Biochemist: The target is the molybdopterin synthase sulfur carrier subunit from Bacillales: MINVLLFAGIREKAGRDTIRCERKGITVGELKLWLAETYPELADDMKRVMIAVNEEFADDSTVLKDGDQVAVIPPVSGG

The starting minibinder is: PSEKTRKFIEKVEDLMFNAGKEELYEYLEREREKNSREEFEQLLEFAIEYNGEKYGEEAKRILRRFVDRFLQ

This is the structural model for those sequences.
């Protein structure tokens, strides 16, 4: 299970702090597609986000493991 | 901040949100080679502070961690 941590306007738009993803063996890029598909209200946000895996800046090609914490941070927090 | 500093900050921001860690690493390597150690570390501090003010503490912490590992 992958824990997706939501920040700033993404957190507010989703109405929650976290999303649990049960997909296995996926990349960050695939996770972003899954989020956009599963939570259509977040689809536009997924086009421009900073992603960290376990507090380390990541690429779309980063492979996710069970128990990973994935932070999704938009480019504008309140402005 | 100087024009040089603003361009550096803007490029780091762009790579954070439109690219990924590999592209940011490569950019920082090139900038390290163009500058003295002291100047480069100052540019990094400005970029980290700017991101903290604009995008919040989580973005700052992630960038700080990346930079710390880059310099080690």
């Amino acid at each position: 299970m992958i824990n997706v941590l939501l920040f700033a306007g993404i957190r507010e738009k989703a109405g929650r702090d976290t999303i649990r993803c049960e997909r296995k063996g996926i990349t960050v890029g695939e996770l972003k597609l899954w989020l956009a598909e599963t939570y259509p209200e977040l689809a536009d946000d997924m086009k421009r986000v900073m992603i960290a895996v376990n507090e380390e800046f990541a690429d779309d090609s980063t492979v996710l493991k069970d128990g990973d914490q994935v932070a999704v941070i938009p480019p504008v927090s309140g402005g | 901040p100087s024009e040089k500093t603003r361009k550096f900050i803007e490029k780091v921001e762009d790579l954070m949100f439109n690219a990924g860690k590999e592209e940011l690493y490569e950019y920082l390597e090139r900038e390290r080679e163009k500058n003295s150690r002291e100047e480069f570390e100052q540019l990094l501090e400005f970029a980290i502070e700017y991101n903290g003010e604009k995008y919040g503490e989580e973005a700052k912490r992630i960038l700080r961690r990346f930079v710390d590992r880059f310099l080690q």

Structural biologist: All structures and effects here come from a prediction model, and real binding may differ.

Biochemist: What do the replacements F66M and R69M do to the binder?

Structural biologist: In helix 4, F66 rests against target F57 and R69 forms a salt bridge with target E56. Predicted binding is much weaker. Both methionines only graze those partners, probably lacking the ring and charge that suit them.

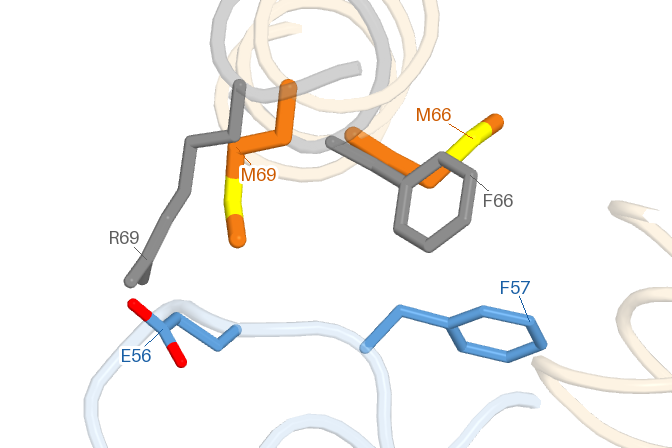
F66M and R69M near target E56 and F57, with old side chains gray, new ones orange and target residues blue. Throughout, dashed lines are the polar contacts of just the one model drawn; the discussion ignores those that don't recur across predictions.

Biochemist: And E58I, R65K, D68E and R69K?

Structural biologist: E58 lies on target F7 and I73, R65 and R69 meet target E56, and D68 has no steady partner. The mutant ranks worse. I58 keeps the same neighbors and both lysines pair with E56, so the contacts don't explain it.

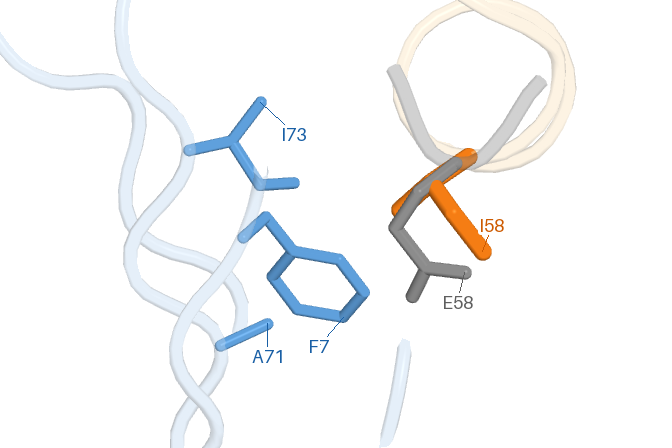
E58I beside target F7, A71 and I73.

Biochemist: How about F17W, G20S, L63F and R69E?

Structural biologist: F17, in helix 1, nestles among target V49, M50, P74 and P75. G20 and L63 are peripheral, and R69 pairs with target E56. This ranks far worse, with no reliable placement. Tryptophan may be too large, and E69 may repel E56.

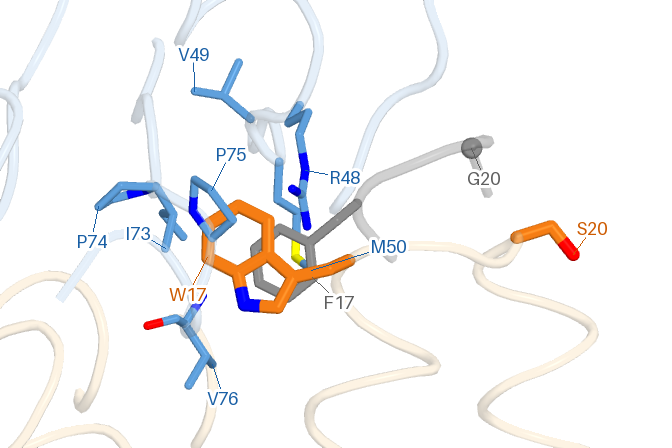
F17W and G20S, with target V49, M50, P74 and P75.

Biochemist: What about I62K with R65K?

Structural biologist: I62 covers target M50, A52 and F57, while R65 leans on target E56. The pair is predicted to bind far worse. Its position becomes uncertain, plausibly because burying lysine on a hydrophobic patch is costly.

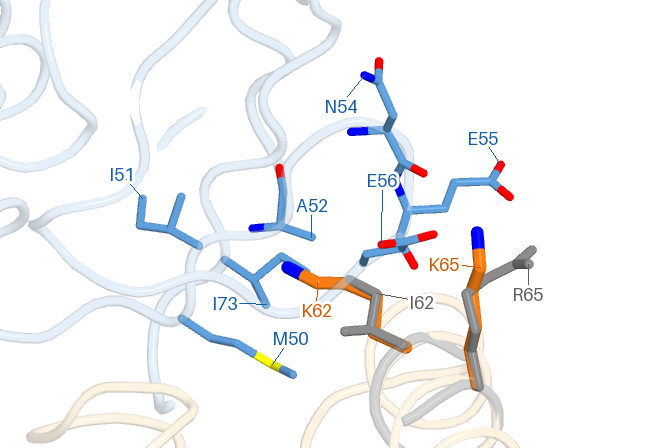
I62K and R65K overlaid on the earlier pose, near target M50, A52 and E56.

Biochemist: N18Y and E58W?

Structural biologist: N18 hydrogen-bonds to target R48, and E58 contacts target F7 and I73. Predicted binding is far weaker. The rings reach those same partners, but the hydrogen bond goes and binder Y55 leaves target V76, perhaps displaced by the added bulk.

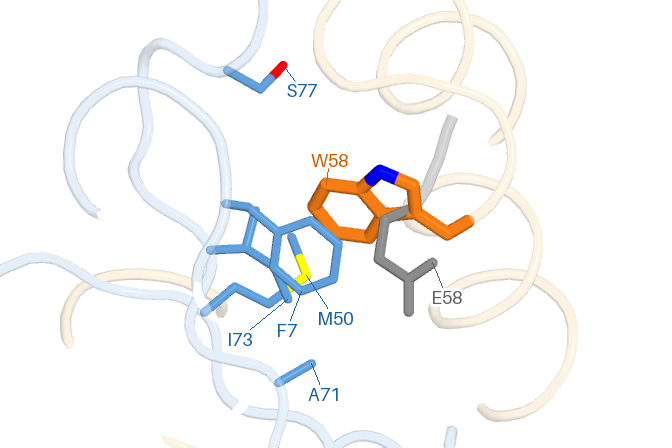
E58W with target F7, M50 and I73.

Biochemist: What happens with L15H, N18Q, G20Q and R65K?

Structural biologist: L15 and loop residue G20 brush target F57, N18 bonds to target R48, and R65 touches target E56. The mutant ranks worse. K65 gains a salt bridge to E56, but Q18 hardly reaches R48, and binder K21 and E22 lose backbone hydrogen bonds to target D59. Those losses may outweigh the gain.

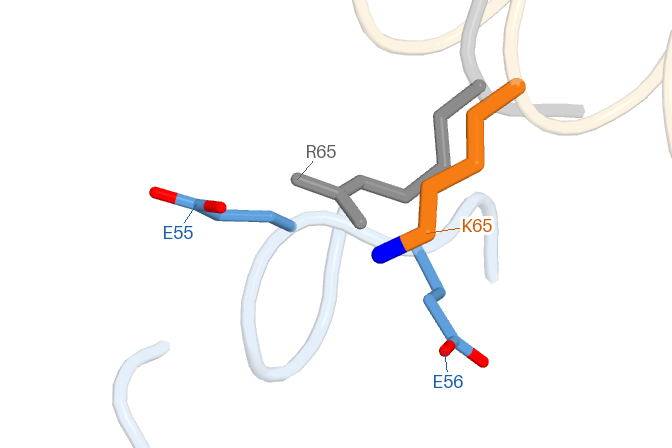
R65K beside target E55 and E56.

Biochemist: And L15I, G20P, L63N and R69Q?

Structural biologist: The first three sit at the interface margin, while R69 bridges to target E56. Predicted binding is much weaker. The bridge disappears, and binder F17 slips off target M50, P74 and P75, possibly because proline reshapes the nearby loop.

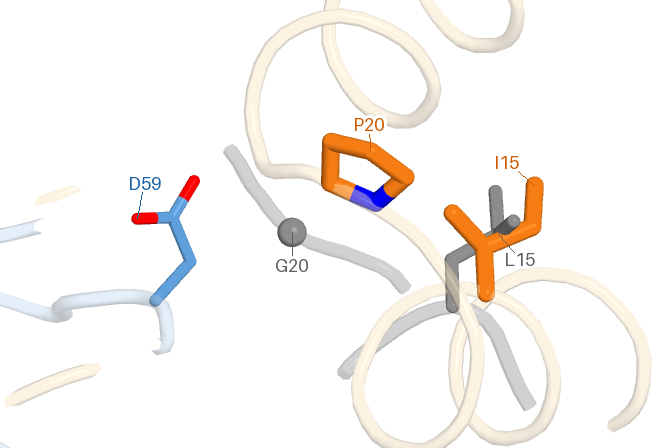
G20P and L15I near target D59, with the old binder overlaid on the new pose.

Biochemist: How do M16L, F17R, K54Y and E58Q fare?

Structural biologist: M16 and F17 share target M50, K54 has a backbone hydrogen bond with target S77, and E58 meets target F7 and I73. Together they rank far worse. L16 and Q58 keep their partners and Y54 reaches target P75, but R17 abandons the hydrophobic site for target R48, a likely cost.

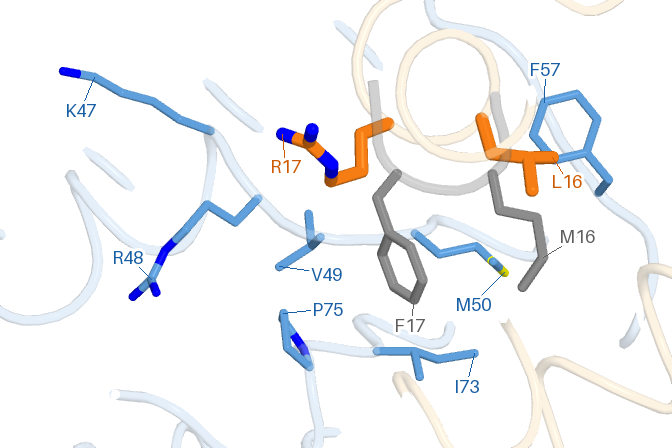
F17R and M16L with target R48, V49, M50 and F57.

Biochemist: What of K54Q with E58L?

Structural biologist: K54, in helix 3, bonds to target S77, and E58 sits against target F7 and I73. Predicted binding is stronger, making this the baseline. Q54 bonds backbone to backbone with target G78, L58 adds target E55, and binder A59 gains target M50. Leucine probably suits this greasy surface better than a carboxylate, though neither replacement is isolated.

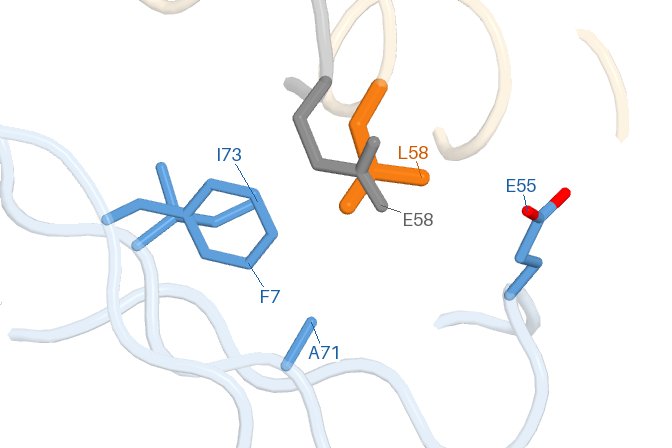
E58L among target F7, E55, A71 and I73.

Biochemist: From there, M16L, L24I, N51D and Y55H?

Structural biologist: M16 and L24 press on target F57, M16 and, lightly, N51 touch target M50, and Y55 lies on target P75 and V76. The mutant ranks far worse than the baseline. No dependable complex emerges, leaving the cause unresolved.

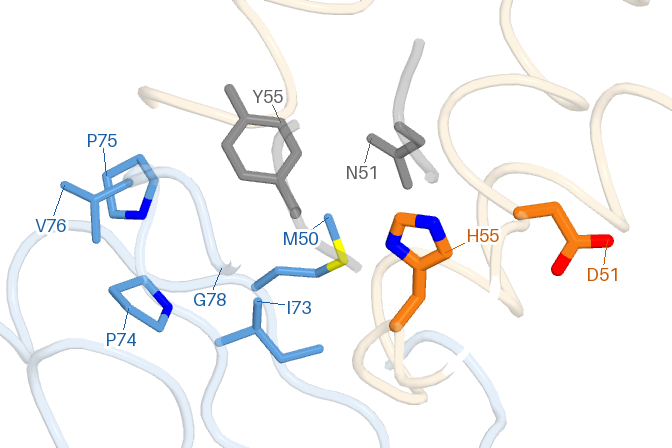
Y55H and N51D overlaid on the earlier pose, near target M50, P75 and V76.

Biochemist: Q54D, R61W, F66Y and R69P?

Structural biologist: Q54 bonds to target G78, F66 contacts target F57, and R61 and R69 pair with target E55 and E56. This is predicted to bind much worse, with no trustworthy pose. Removing both arginines probably spoils the charge match, and proline may disrupt helix 4.

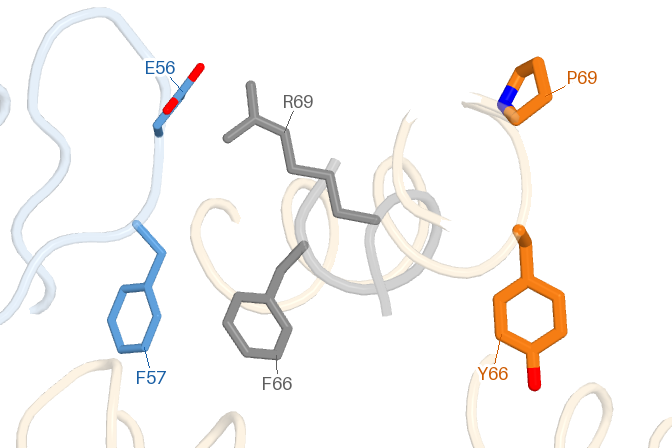
F66Y and R69P overlaid on the earlier pose, beside target E56 and F57.

Biochemist: What about L44A, L58I, A59M and R69N?

Structural biologist: L44 has no steady contact. L58 spans target F7, E55 and I73, A59 touches target M50, and R69 pairs with target E56. Predicted binding is weaker. M59 reaches I73, but I58 retains only F7, and N69 loses E56. Isoleucine's branching may fit less well here.

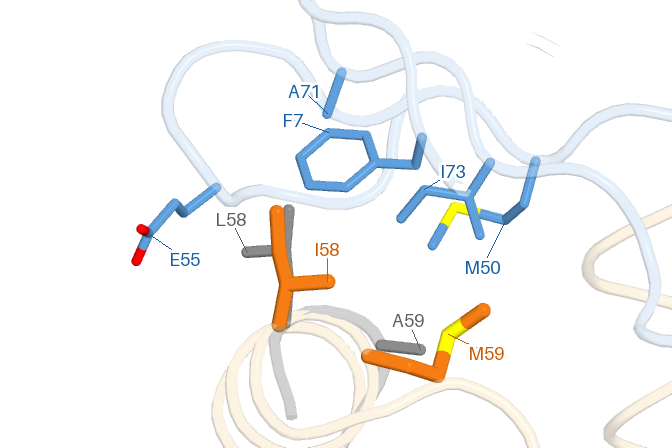
L58I and A59M with target F7, M50 and I73.

Biochemist: And F17W, G20I, N51M and I62W?

Structural biologist: F17 and I62 flank target M50, with F17 also bonding to the backbone of target V49. G20 and N51 make glancing contacts. The mutant ranks far worse and cannot be placed reliably. The tryptophans may overcrowd the interface.

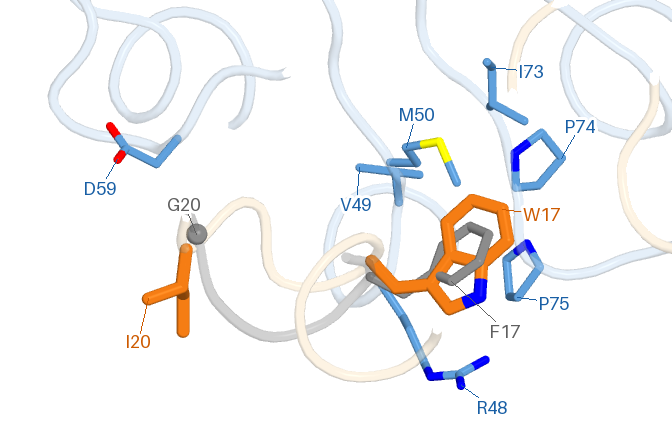
F17W and G20I overlaid on the earlier pose, near target V49, M50 and P75.

Biochemist: How about M16I, K21R, E53Q and A59E?

Structural biologist: M16 and A59 touch target M50, K21 in helix 2 lies along target F57, A58 and D59, and E53 has no steady partner. Predicted binding is far weaker. R21 gains a salt bridge to D59, but E59 meets target I73 and binder L58 loses it, suggesting that charge disturbs this patch.

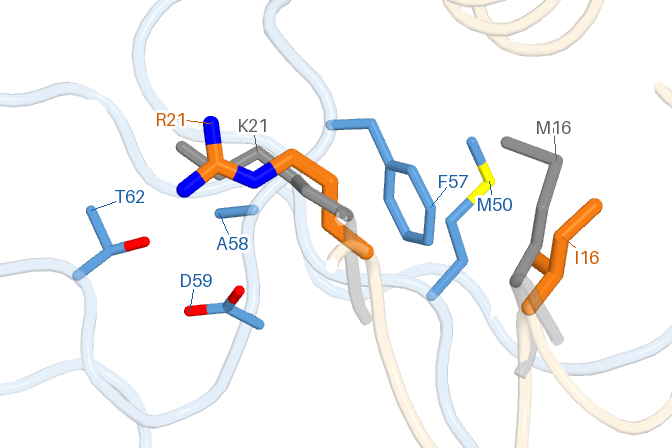
K21R and M16I with target M50, F57 and D59.

Biochemist: What do E22K, F46A, K60G and I62V do?

Structural biologist: E22 skims target D59, F46 and K60 lack steady contacts, and I62 covers target M50, A52 and F57. This ranks better and becomes the baseline. V62 contacts target A52, E55 and F57, while K22 still only skims D59. A smaller side chain at 62 and less negative charge might both help.

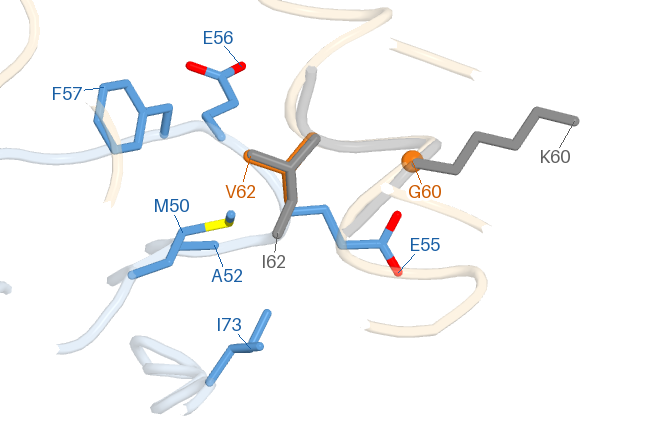
I62V and K60G, with target A52, E55 and F57.

Biochemist: K21Q with R69Y?

Structural biologist: K21 runs along target F57, A58 and D59, and R69 bridges to target E56. The pair is predicted to bind worse than the baseline. Q21 adds a hydrogen bond to F57's backbone, but Y69 finds no steady partner. Losing positive charge beside these acids probably hurts.

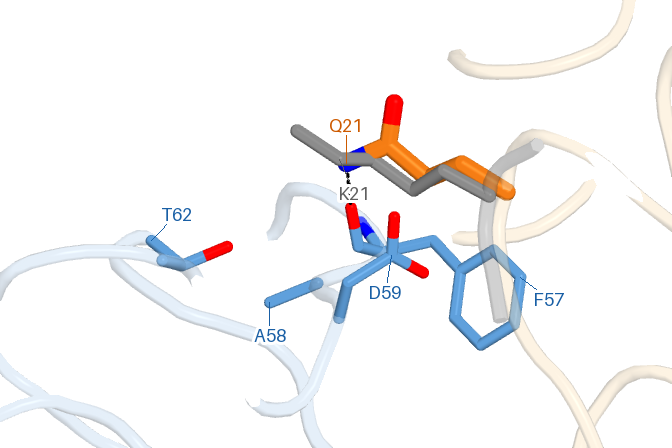
K21Q beside target F57, A58 and D59.

Biochemist: And F40L, L43M, N51M and Y55H?

Structural biologist: Within helix 3, F40 and L43 have no steady target contact, N51 grazes target M50, and Y55 rests on target P75 and V76. Predicted binding is stronger, so all four join the baseline. H55 keeps P75 and hydrogen-bonds to V76's backbone, which may help. H55 and M51 each appeared in a much worse-ranking mutant, so their companions evidently matter.

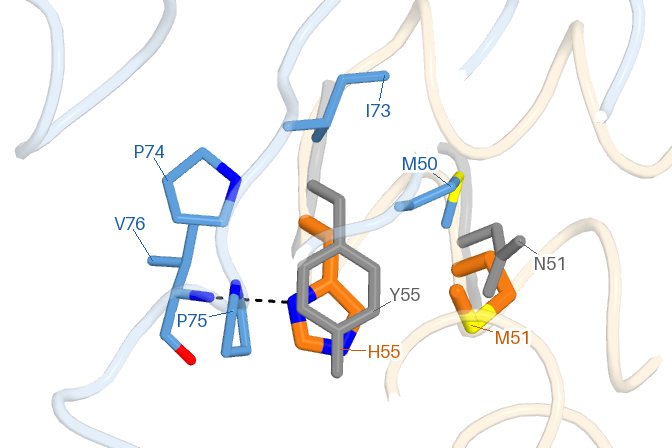
Y55H and N51M near target M50, P75 and V76.

Biochemist: What about F17D and L24F?

Structural biologist: F17 fills the site formed by target R48, V49, M50, P74 and P75, and L24 touches target F57. The mutant ranks far worse, without a credible pose. Aspartate probably cannot replace the ring's hydrophobic packing, though F24 may contribute.

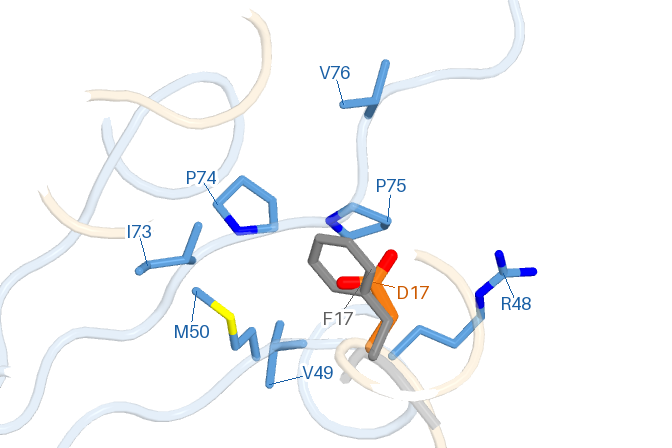
F17D among target R48, V49, M50, P74 and P75.

Biochemist: Which design comes out best overall?

Structural biologist: The one carrying E22K, F40L, L43M, F46A, N51M, K54Q, Y55H, E58L, K60G and I62V. It ranks far better than the start, with a confidently predicted interface: PSEKTRKFIEKVEDLMFNAGKKELYEYLEREREKNSREELEQMLEAAIEYMGEQHGELAGRVLRRFVDRFLQ

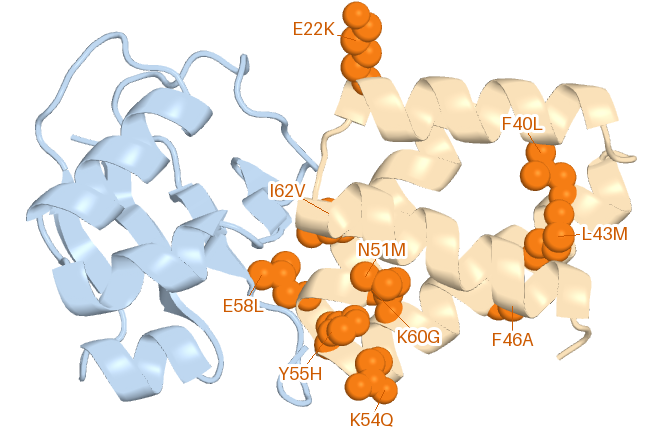
The final complex, with target pale blue, binder pale orange and changed side chains as orange spheres.

Biochemist: So what does this target want?

Structural biologist: The predictions favor a closely fitted hydrophobic center. That means binder F17 against target V49, M50, P74 and P75, binder M16, L24 and F66 around target F57, leucine at 58 on target F7 and I73, and compact A59 and V62 over target M50.

Around it, they favor binder R61, R65 and R69 facing target E55 and E56, K21 along target F57 to D59, and hydrogen bonds from N18 to target R48 and from Q54 and H55 to the target's tail at V76 and S77.

They disfavor tryptophan at 17, 58 or 62, charge at 17, 59 or 62, proline at 20 or 69, and giving up R69. Since replacements always come in groups, each individual preference remains an inference.